Student: A tryptophan sits in a loop at this site, next to helices rich in glutamate. The target is a DUF4259 domain-containing protein from Myxococcota, possibly just one domain of it.

Target sequence: MRAVSVRSSERGDLRVWGTGSFENEAAMRWVEHLEDAPDLEWVVSSLDEVLELDEAGDAPDSRSASRAIAAAETVAALASEPASSLPEEVRQWCFDNPGAELDEITPRALQALGVVLGESALREIYEEAGDLDGWEAEVEGLRDRLRG

Starting minibinder: DDDDEVMDKLIEMYREVKKEKRELEKAEDPEEKEKASEKLVESLEELRRFIEKNGEDPDEAIRFIVRQVLWLFEGAFELLRELEREIEEEEEE

This is the structural model for those sequences.
Amino acid sequence: MRAVSVRSSERGDLRVWGTGSFENEAAMRWVEHLEDAPDLEWVVSSLDEVLELDEAGDAPDSRSASRAIAAAETVAALASEPASSLPEEVRQWCFDNPGAELDEITPRALQALGVVLGESALREIYEEAGDLDGWEAEVEGLRDRLRG
Amino acid sequence: DDDDEVMDKLIEMYREVKKEKRELEKAEDPEEKEKASEKLVESLEELRRFIEKNGEDPDEAIRFIVRQVLWLFEGAFELLRELEREIEEEEEE
């Protein structure tokens, strides 16, 4: 139960430097993959990853939760509600890939964020760091932008 | 390795700047504001020097966080400029 037991399988080595959607290593790697994405598949699969874990009765690991949040931010940006801190790479991708399926994808993003907020290894990271309230507020703000 | 050490140090310094920016935002009296602003300036200068020393051939991970650092700098400098105007207005006769 000590720091050793949480470092690799649940919270692992995820480096986090803030409560923002892109202030962590998993989101950084997610953005690198997005730059080469020819369509919405990477965005959709990141949301579905969390939803499938939830359907299986598994709490998302910190990296899956982080990817789903980054994907949801991208959906919000495609819907003309970008975060002020949205990475330039994501802004450019959204400009180059205007979404045609937002009505279908947006509810899935909202659902995925609900899963991440409820029970996930990412939530536990922020709770132990004393940043839970700030992080929850940022994710709820993202959900509000998705609702329009 | 060396890139991991650079990344870890950037994260540490980034967190420190964010903490000090938050403390300046929360400061209520002029003495606290001055003290918090001095700490923030010192941390910003230290972070800038670290990036200049380590930024000539960064890998993609370091490049990504450096972009976020630049946005943090812009926000912090704006806060310091607003504080400077506030102090000047209070010191006028």

How do they meet?

Tutor: The binder's first and third helices flank that tryptophan, the target's Trp17, and the third also covers the target's Met28 and Val31. All structures and effects on binding here are computed, not measured. Each mutant is compared with the template, the best design so far.

Student: What about leucine in place of the binder's Arg15, with histidine in place of Ile65? Both old residues touch target Trp17, and the arginine hydrogen-bonds to the backbone of Val16.

Tutor: That is a poorer predicted binder, with no reliable pose. Either edit could be responsible.

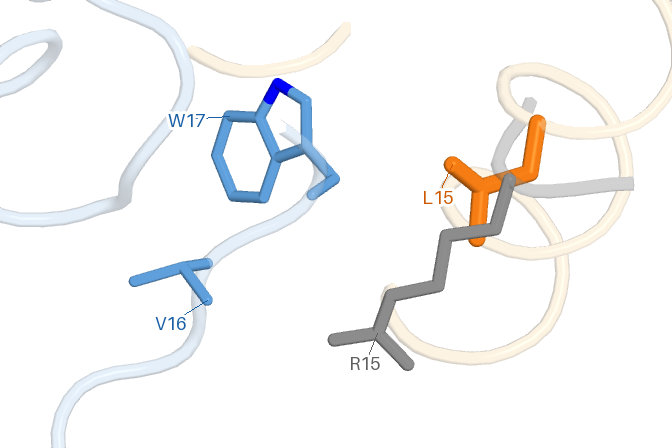
Leucine in place of binder Arg15 near target Val16 and Trp17, with the old side chain gray, the new one orange and target residues blue. These views use one predicted model apiece and draw its polar contacts as dashes; only those that persist from model to model count as bonds in the text.

Student: Take glutamate in place of Met7, alanine in place of Arg15, glutamine in place of Lys18 and arginine in place of Glu60. On the target, Met7 touches Arg15 and Trp17, Lys18 pairs with Glu23, and Glu60 lies against Glu32.

Tutor: A predicted gain, and this becomes the template. Arg60 forms a salt bridge with target Glu35, plausibly relieving repulsion. Ala15 and Gln18 only graze the target, and Glu7 sits near its like-charged Glu25, but the four effects cannot be separated.

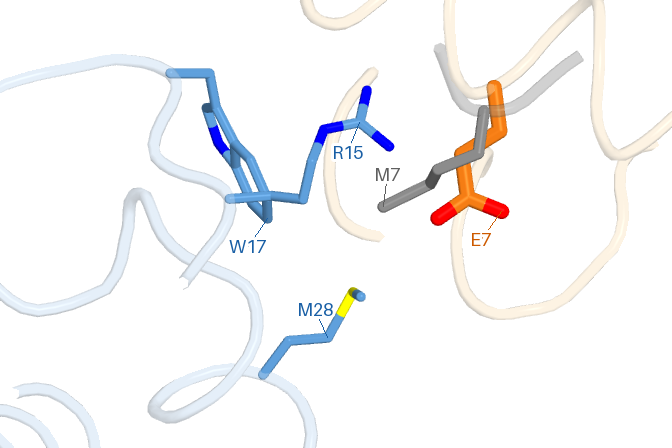
Glutamate in place of binder Met7, with target Arg15, Trp17 and Met28.

Student: And phenylalanine in place of Arg22, which forms a salt bridge with target Asp131?

Tutor: It underperforms in silico. The ring only brushes target Met1, so it seems to give up a charge pair for little packing.

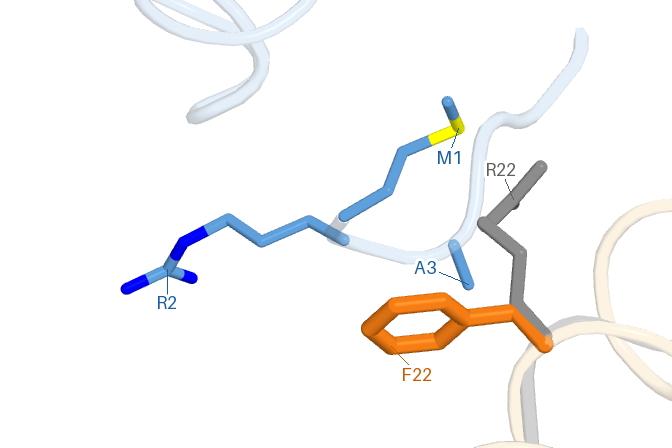
Phenylalanine in place of binder Arg22 near target Met1, Arg2 and Ala3, with the old binder overlaid on the new pose.

Student: Leucine in place of Gln18, which grazes target Trp17, Gly18 and Glu23?

Tutor: The predicted loss is large, and no dependable pose emerges. Such light contacts don't explain it.

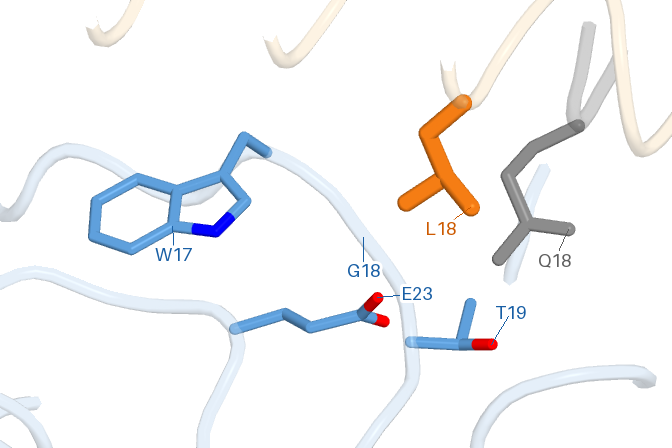
Leucine in place of binder Gln18, with target Trp17, Gly18, Thr19 and Glu23.

Student: How about lysine in place of Arg60 and alanine in place of Ile65? The arginine meets target Glu32 and Glu35, the isoleucine Trp17.

Tutor: This is a far poorer predicted binder, again without a trustworthy pose. Lysine's shorter reach or alanine's smaller surface could matter.

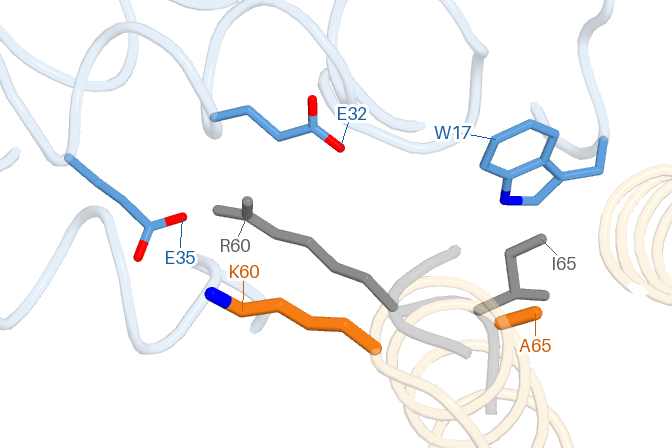
Lysine in place of binder Arg60 and alanine in place of Ile65, overlaid on the earlier pose with target Trp17, Glu32 and Glu35.

Student: Methionine in place of Tyr14? The tyrosine rests on target Trp17 and hydrogen-bonds to Glu23.

Tutor: It outperforms the template in silico and replaces it. Met14 keeps only the Trp17 contact, and the pose shifts, bringing binder Ile11 onto target Met28 and Gln18 onto Trp17. A flexible side chain may let the helix settle differently.

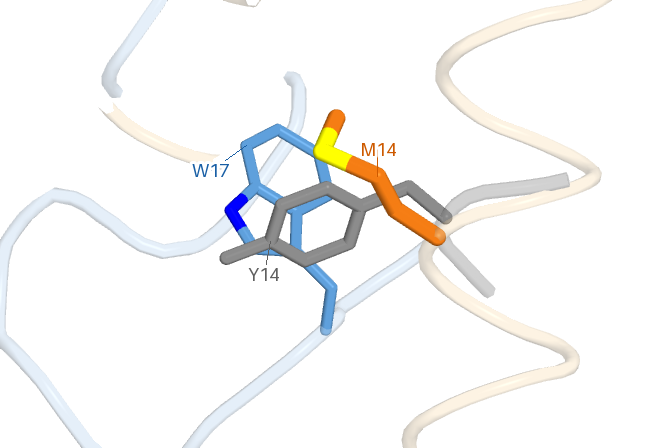
Methionine in place of binder Tyr14 beside target Trp17, with the old binder overlaid on the new pose.

Student: What happens with leucine in place of Phe64, which covers target Met28, Val31 and Pro87?

Tutor: A large predicted loss. Leu64 lies against target Glu32 and Glu89 instead, and binder Ile11 leaves Met28. In this template, the smaller side chain apparently leaves the hydrophobic patch poorly covered.

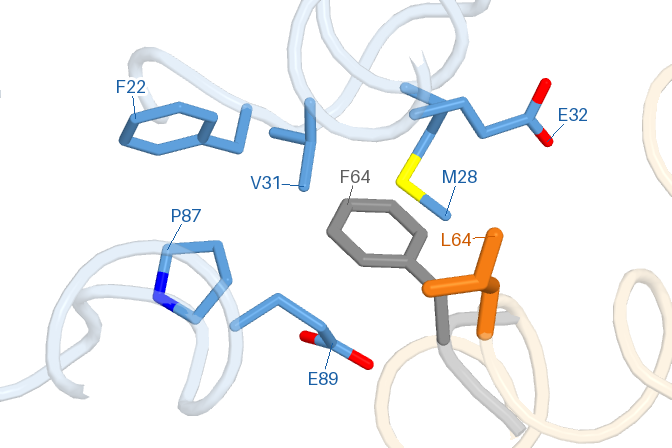
Leucine in place of binder Phe64, with target Met28, Val31, Glu32, Pro87 and Glu89.

Student: Suppose that edit comes with leucine in place of Glu12, methionine in place of Gln18 and glutamine in place of Arg60. Glu12 grazes target Arg15, Gln18 touches Trp17 and hydrogen-bonds to Asp131, and Arg60 pairs with Glu35 and Asp36.

Tutor: The mutant underperforms badly in silico, and its pose is uncertain. Leu64 was already costly alone, and removing the charge at 60 may add to that.

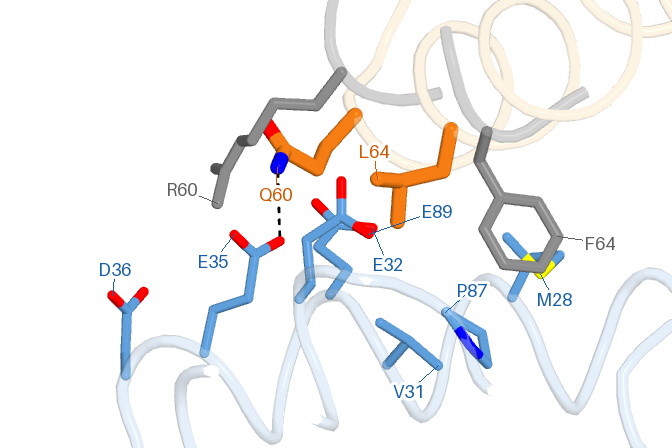
Leucine in place of binder Phe64 and glutamine in place of Arg60, with target Met28, Val31, Glu35 and Asp36.

Student: Phenylalanine in place of Ile11, which touches target Arg15, Trp17, Glu25 and Met28?

Tutor: The predicted binder is poorer. The ring trades target Arg15 for Arg29, and binder Gln68 moves from Trp17 to Met28. Perhaps the extra bulk displaces its neighbours in this setting.

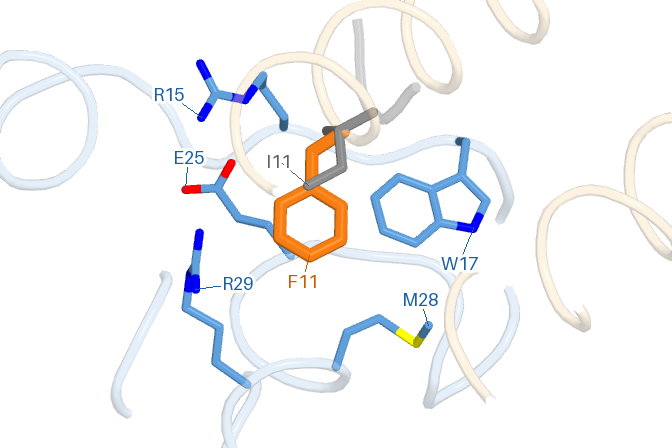
Phenylalanine in place of binder Ile11, with target Arg15, Trp17, Glu25, Met28 and Arg29.

Student: Consider arginine in place of the binder's Glu25 and arginine in place of Trp71. The glutamate has no steady partner, while the tryptophan touches target Ser85.

Tutor: The pair gives a predicted gain and is carried forward. Arg25 forms a salt bridge with target Asp131, and Arg71 still touches Ser85. Added positive charge probably suits this acidic surface, though neither edit appears alone.

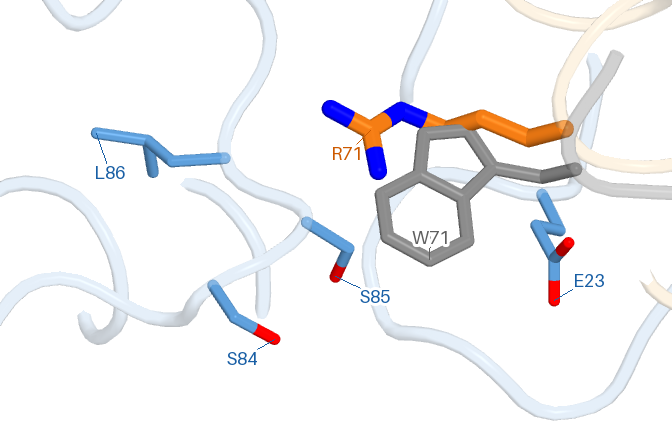
Arginine in place of binder Trp71, with target Glu23, Ser84, Ser85 and Leu86.

Student: What of glycine in place of Gln18, phenylalanine in place of Arg22, phenylalanine in place of Ala61 and leucine in place of Phe64? On the target, Gln18 touches Trp17 and Gly18, Arg22 holds Ala129 and Asp131, Ala61 grazes Glu32, and Phe64 covers Met28, Val31 and Pro87.

Tutor: Together they make a better predicted binder and the new template. Binder Phe22 now lies across target Gly18, Thr19, Tyr126, Ala129 and Asp131. Phe61 covers Met28, Arg29 and Glu32, while Leu64 reaches Met28, Val31 and Glu89. Two of these edits were predicted losses alone, so context seems to matter: glycine may clear room for one ring, while Phe61 makes up for the smaller residue at 64.

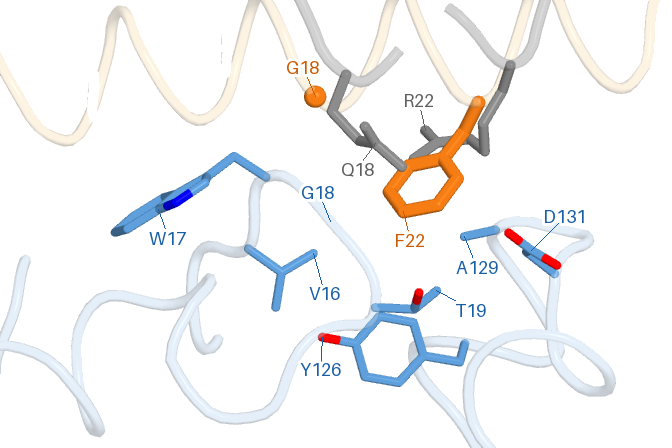
Phenylalanine in place of binder Arg22 and glycine in place of Gln18, with target Trp17, Gly18, Thr19, Tyr126, Ala129 and Asp131.

Student: Asparagine in place of Asp8, which forms a salt bridge with target Arg15?

Tutor: Predicted binding is about the same, so Asp8 stays. Asparagine hydrogen-bonds to that arginine, suggesting a neutral polar partner is enough.

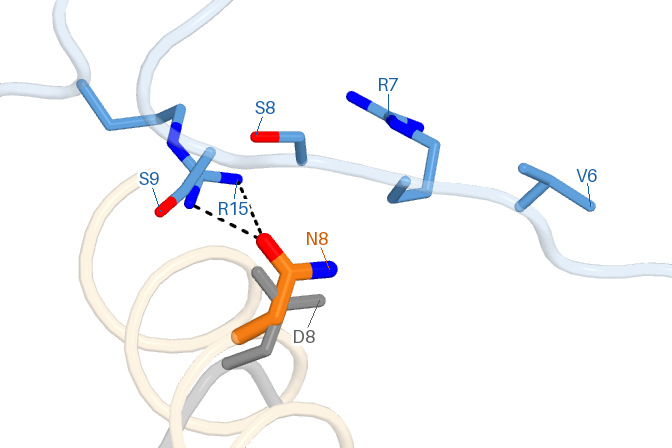
Asparagine in place of binder Asp8, with target Arg15 and Val6 through Ser9.

Student: And phenylalanine in place of Ile11 on this template, where the isoleucine touches target Arg15, Trp17 and Glu25?

Tutor: Here it outperforms in silico and is kept. The ring retains all three contacts and adds target Met28. Earlier, isoleucine already reached Met28, so the larger side chain may pay only when there is a gap to fill.

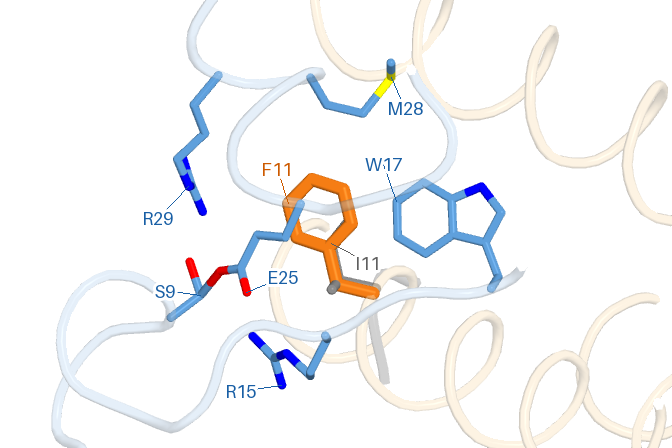
Phenylalanine in place of binder Ile11, with target Arg15, Trp17, Glu25 and Met28.

Student: Take alanine in place of Glu7, tyrosine in place of Met14, glutamate in place of Phe22 and lysine in place of Leu64. Glu7 pairs with target Arg29, Met14 touches Trp17, Phe22 fills the patch by Tyr126, and Leu64 covers Met28 and Val31.

Tutor: That brings a large predicted loss. Lys64 gains a salt bridge with target Glu35 and Tyr14 still meets Trp17, but Ala7 cannot pair with Arg29, and Glu22 faces the like-charged Asp131. Repulsion and lost ring packing are plausible causes.

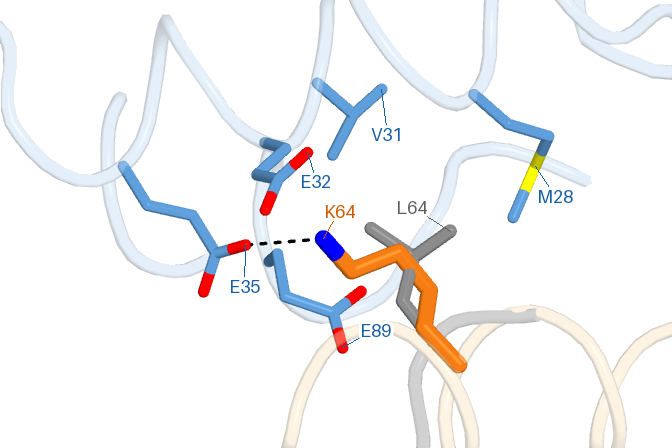
Lysine in place of binder Leu64, with target Met28, Val31, Glu32, Glu35 and Glu89.

Student: How about glutamine in place of Glu12, methionine in place of Ala15, histidine in place of Phe61 and glutamine in place of Arg71? Glu12 grazes target Arg15 and Ala15 rests on it, Phe61 covers Met28, Arg29 and Glu32, and Arg71 touches Ser85.

Tutor: It is a much poorer predicted binder. His61 hydrogen-bonds to target Arg29 and Glu32, but both it and binder Phe11 lose Met28, and Gln71 only skims Ser85. Uncovering Met28 may be the cost, though no edit is isolated.

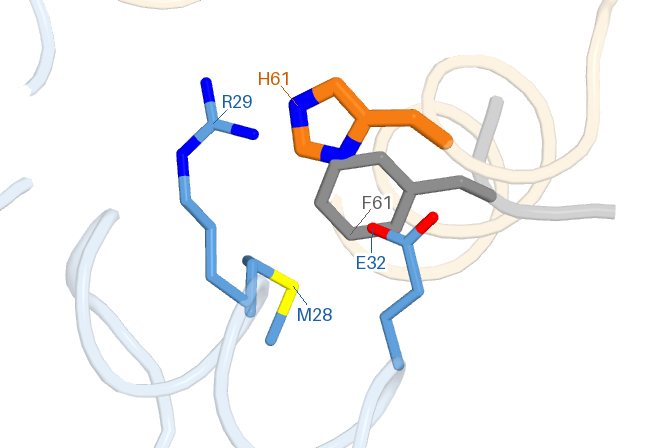
Histidine in place of binder Phe61, with target Met28, Arg29 and Glu32.

Student: And aspartate in place of Phe22 with arginine in place of Leu64, the residues by target Tyr126 and Val31 respectively?

Tutor: This mutant underperforms by a wide margin in silico. Arg64 pairs with target Glu35 and Glu89, yet Asp22 loses the ring's packing and sits near Asp131. The new salt bridges apparently cannot compensate.

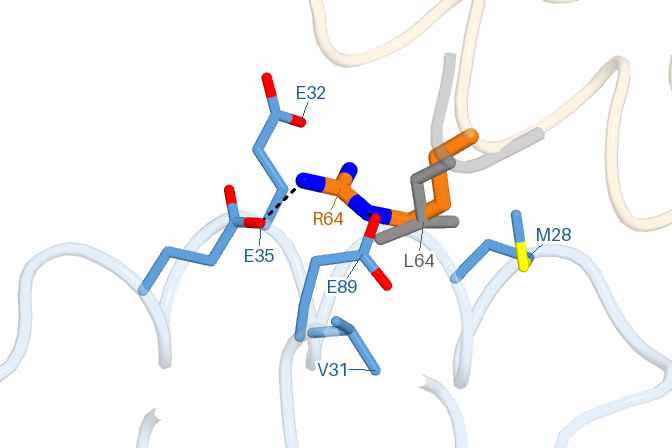
Arginine in place of binder Leu64, with target Met28, Val31, Glu32, Glu35 and Glu89.

Student: Which design comes out best?

Tutor: The template that gained Phe11. It is a far better predicted binder than the start, with a confidently modelled interface.

Final sequence: DDDDEVEDKLFEMMAEVGKEKFELRKAEDPEEKEKASEKLVESLEELRRFIEKNGEDPDRFIRLIVRQVLRLFEGAFELLRELEREIEEEEEE

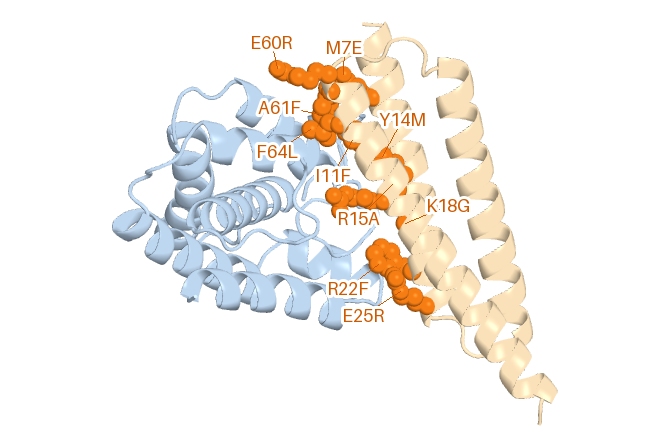
The final complex, with the target pale blue, the binder pale orange and side chains that differ from the start as orange spheres.

Student: So what does this target want?

Tutor: The predictions favor a hydrophobic centre: binder Phe11, Met14 and Leu72 around target Trp17, and Phe11, Phe61 and Leu64 over Met28. They favor a ring at binder position 22 by target Tyr126, when accompanied by Gly18 and the other edits of that set. At the rim they favor arginines at 60 and 67 facing target Glu35, Asp36 and Glu89, and an acidic or neutral polar residue at 8 facing target Arg15.

Judging mostly from combined edits, avoid acids near target Asp131 and trading the packing at 61 or 64 for polar contacts. Also avoid shrinking Phe64 alone, since the preferred size at a position appears to depend on its neighbours.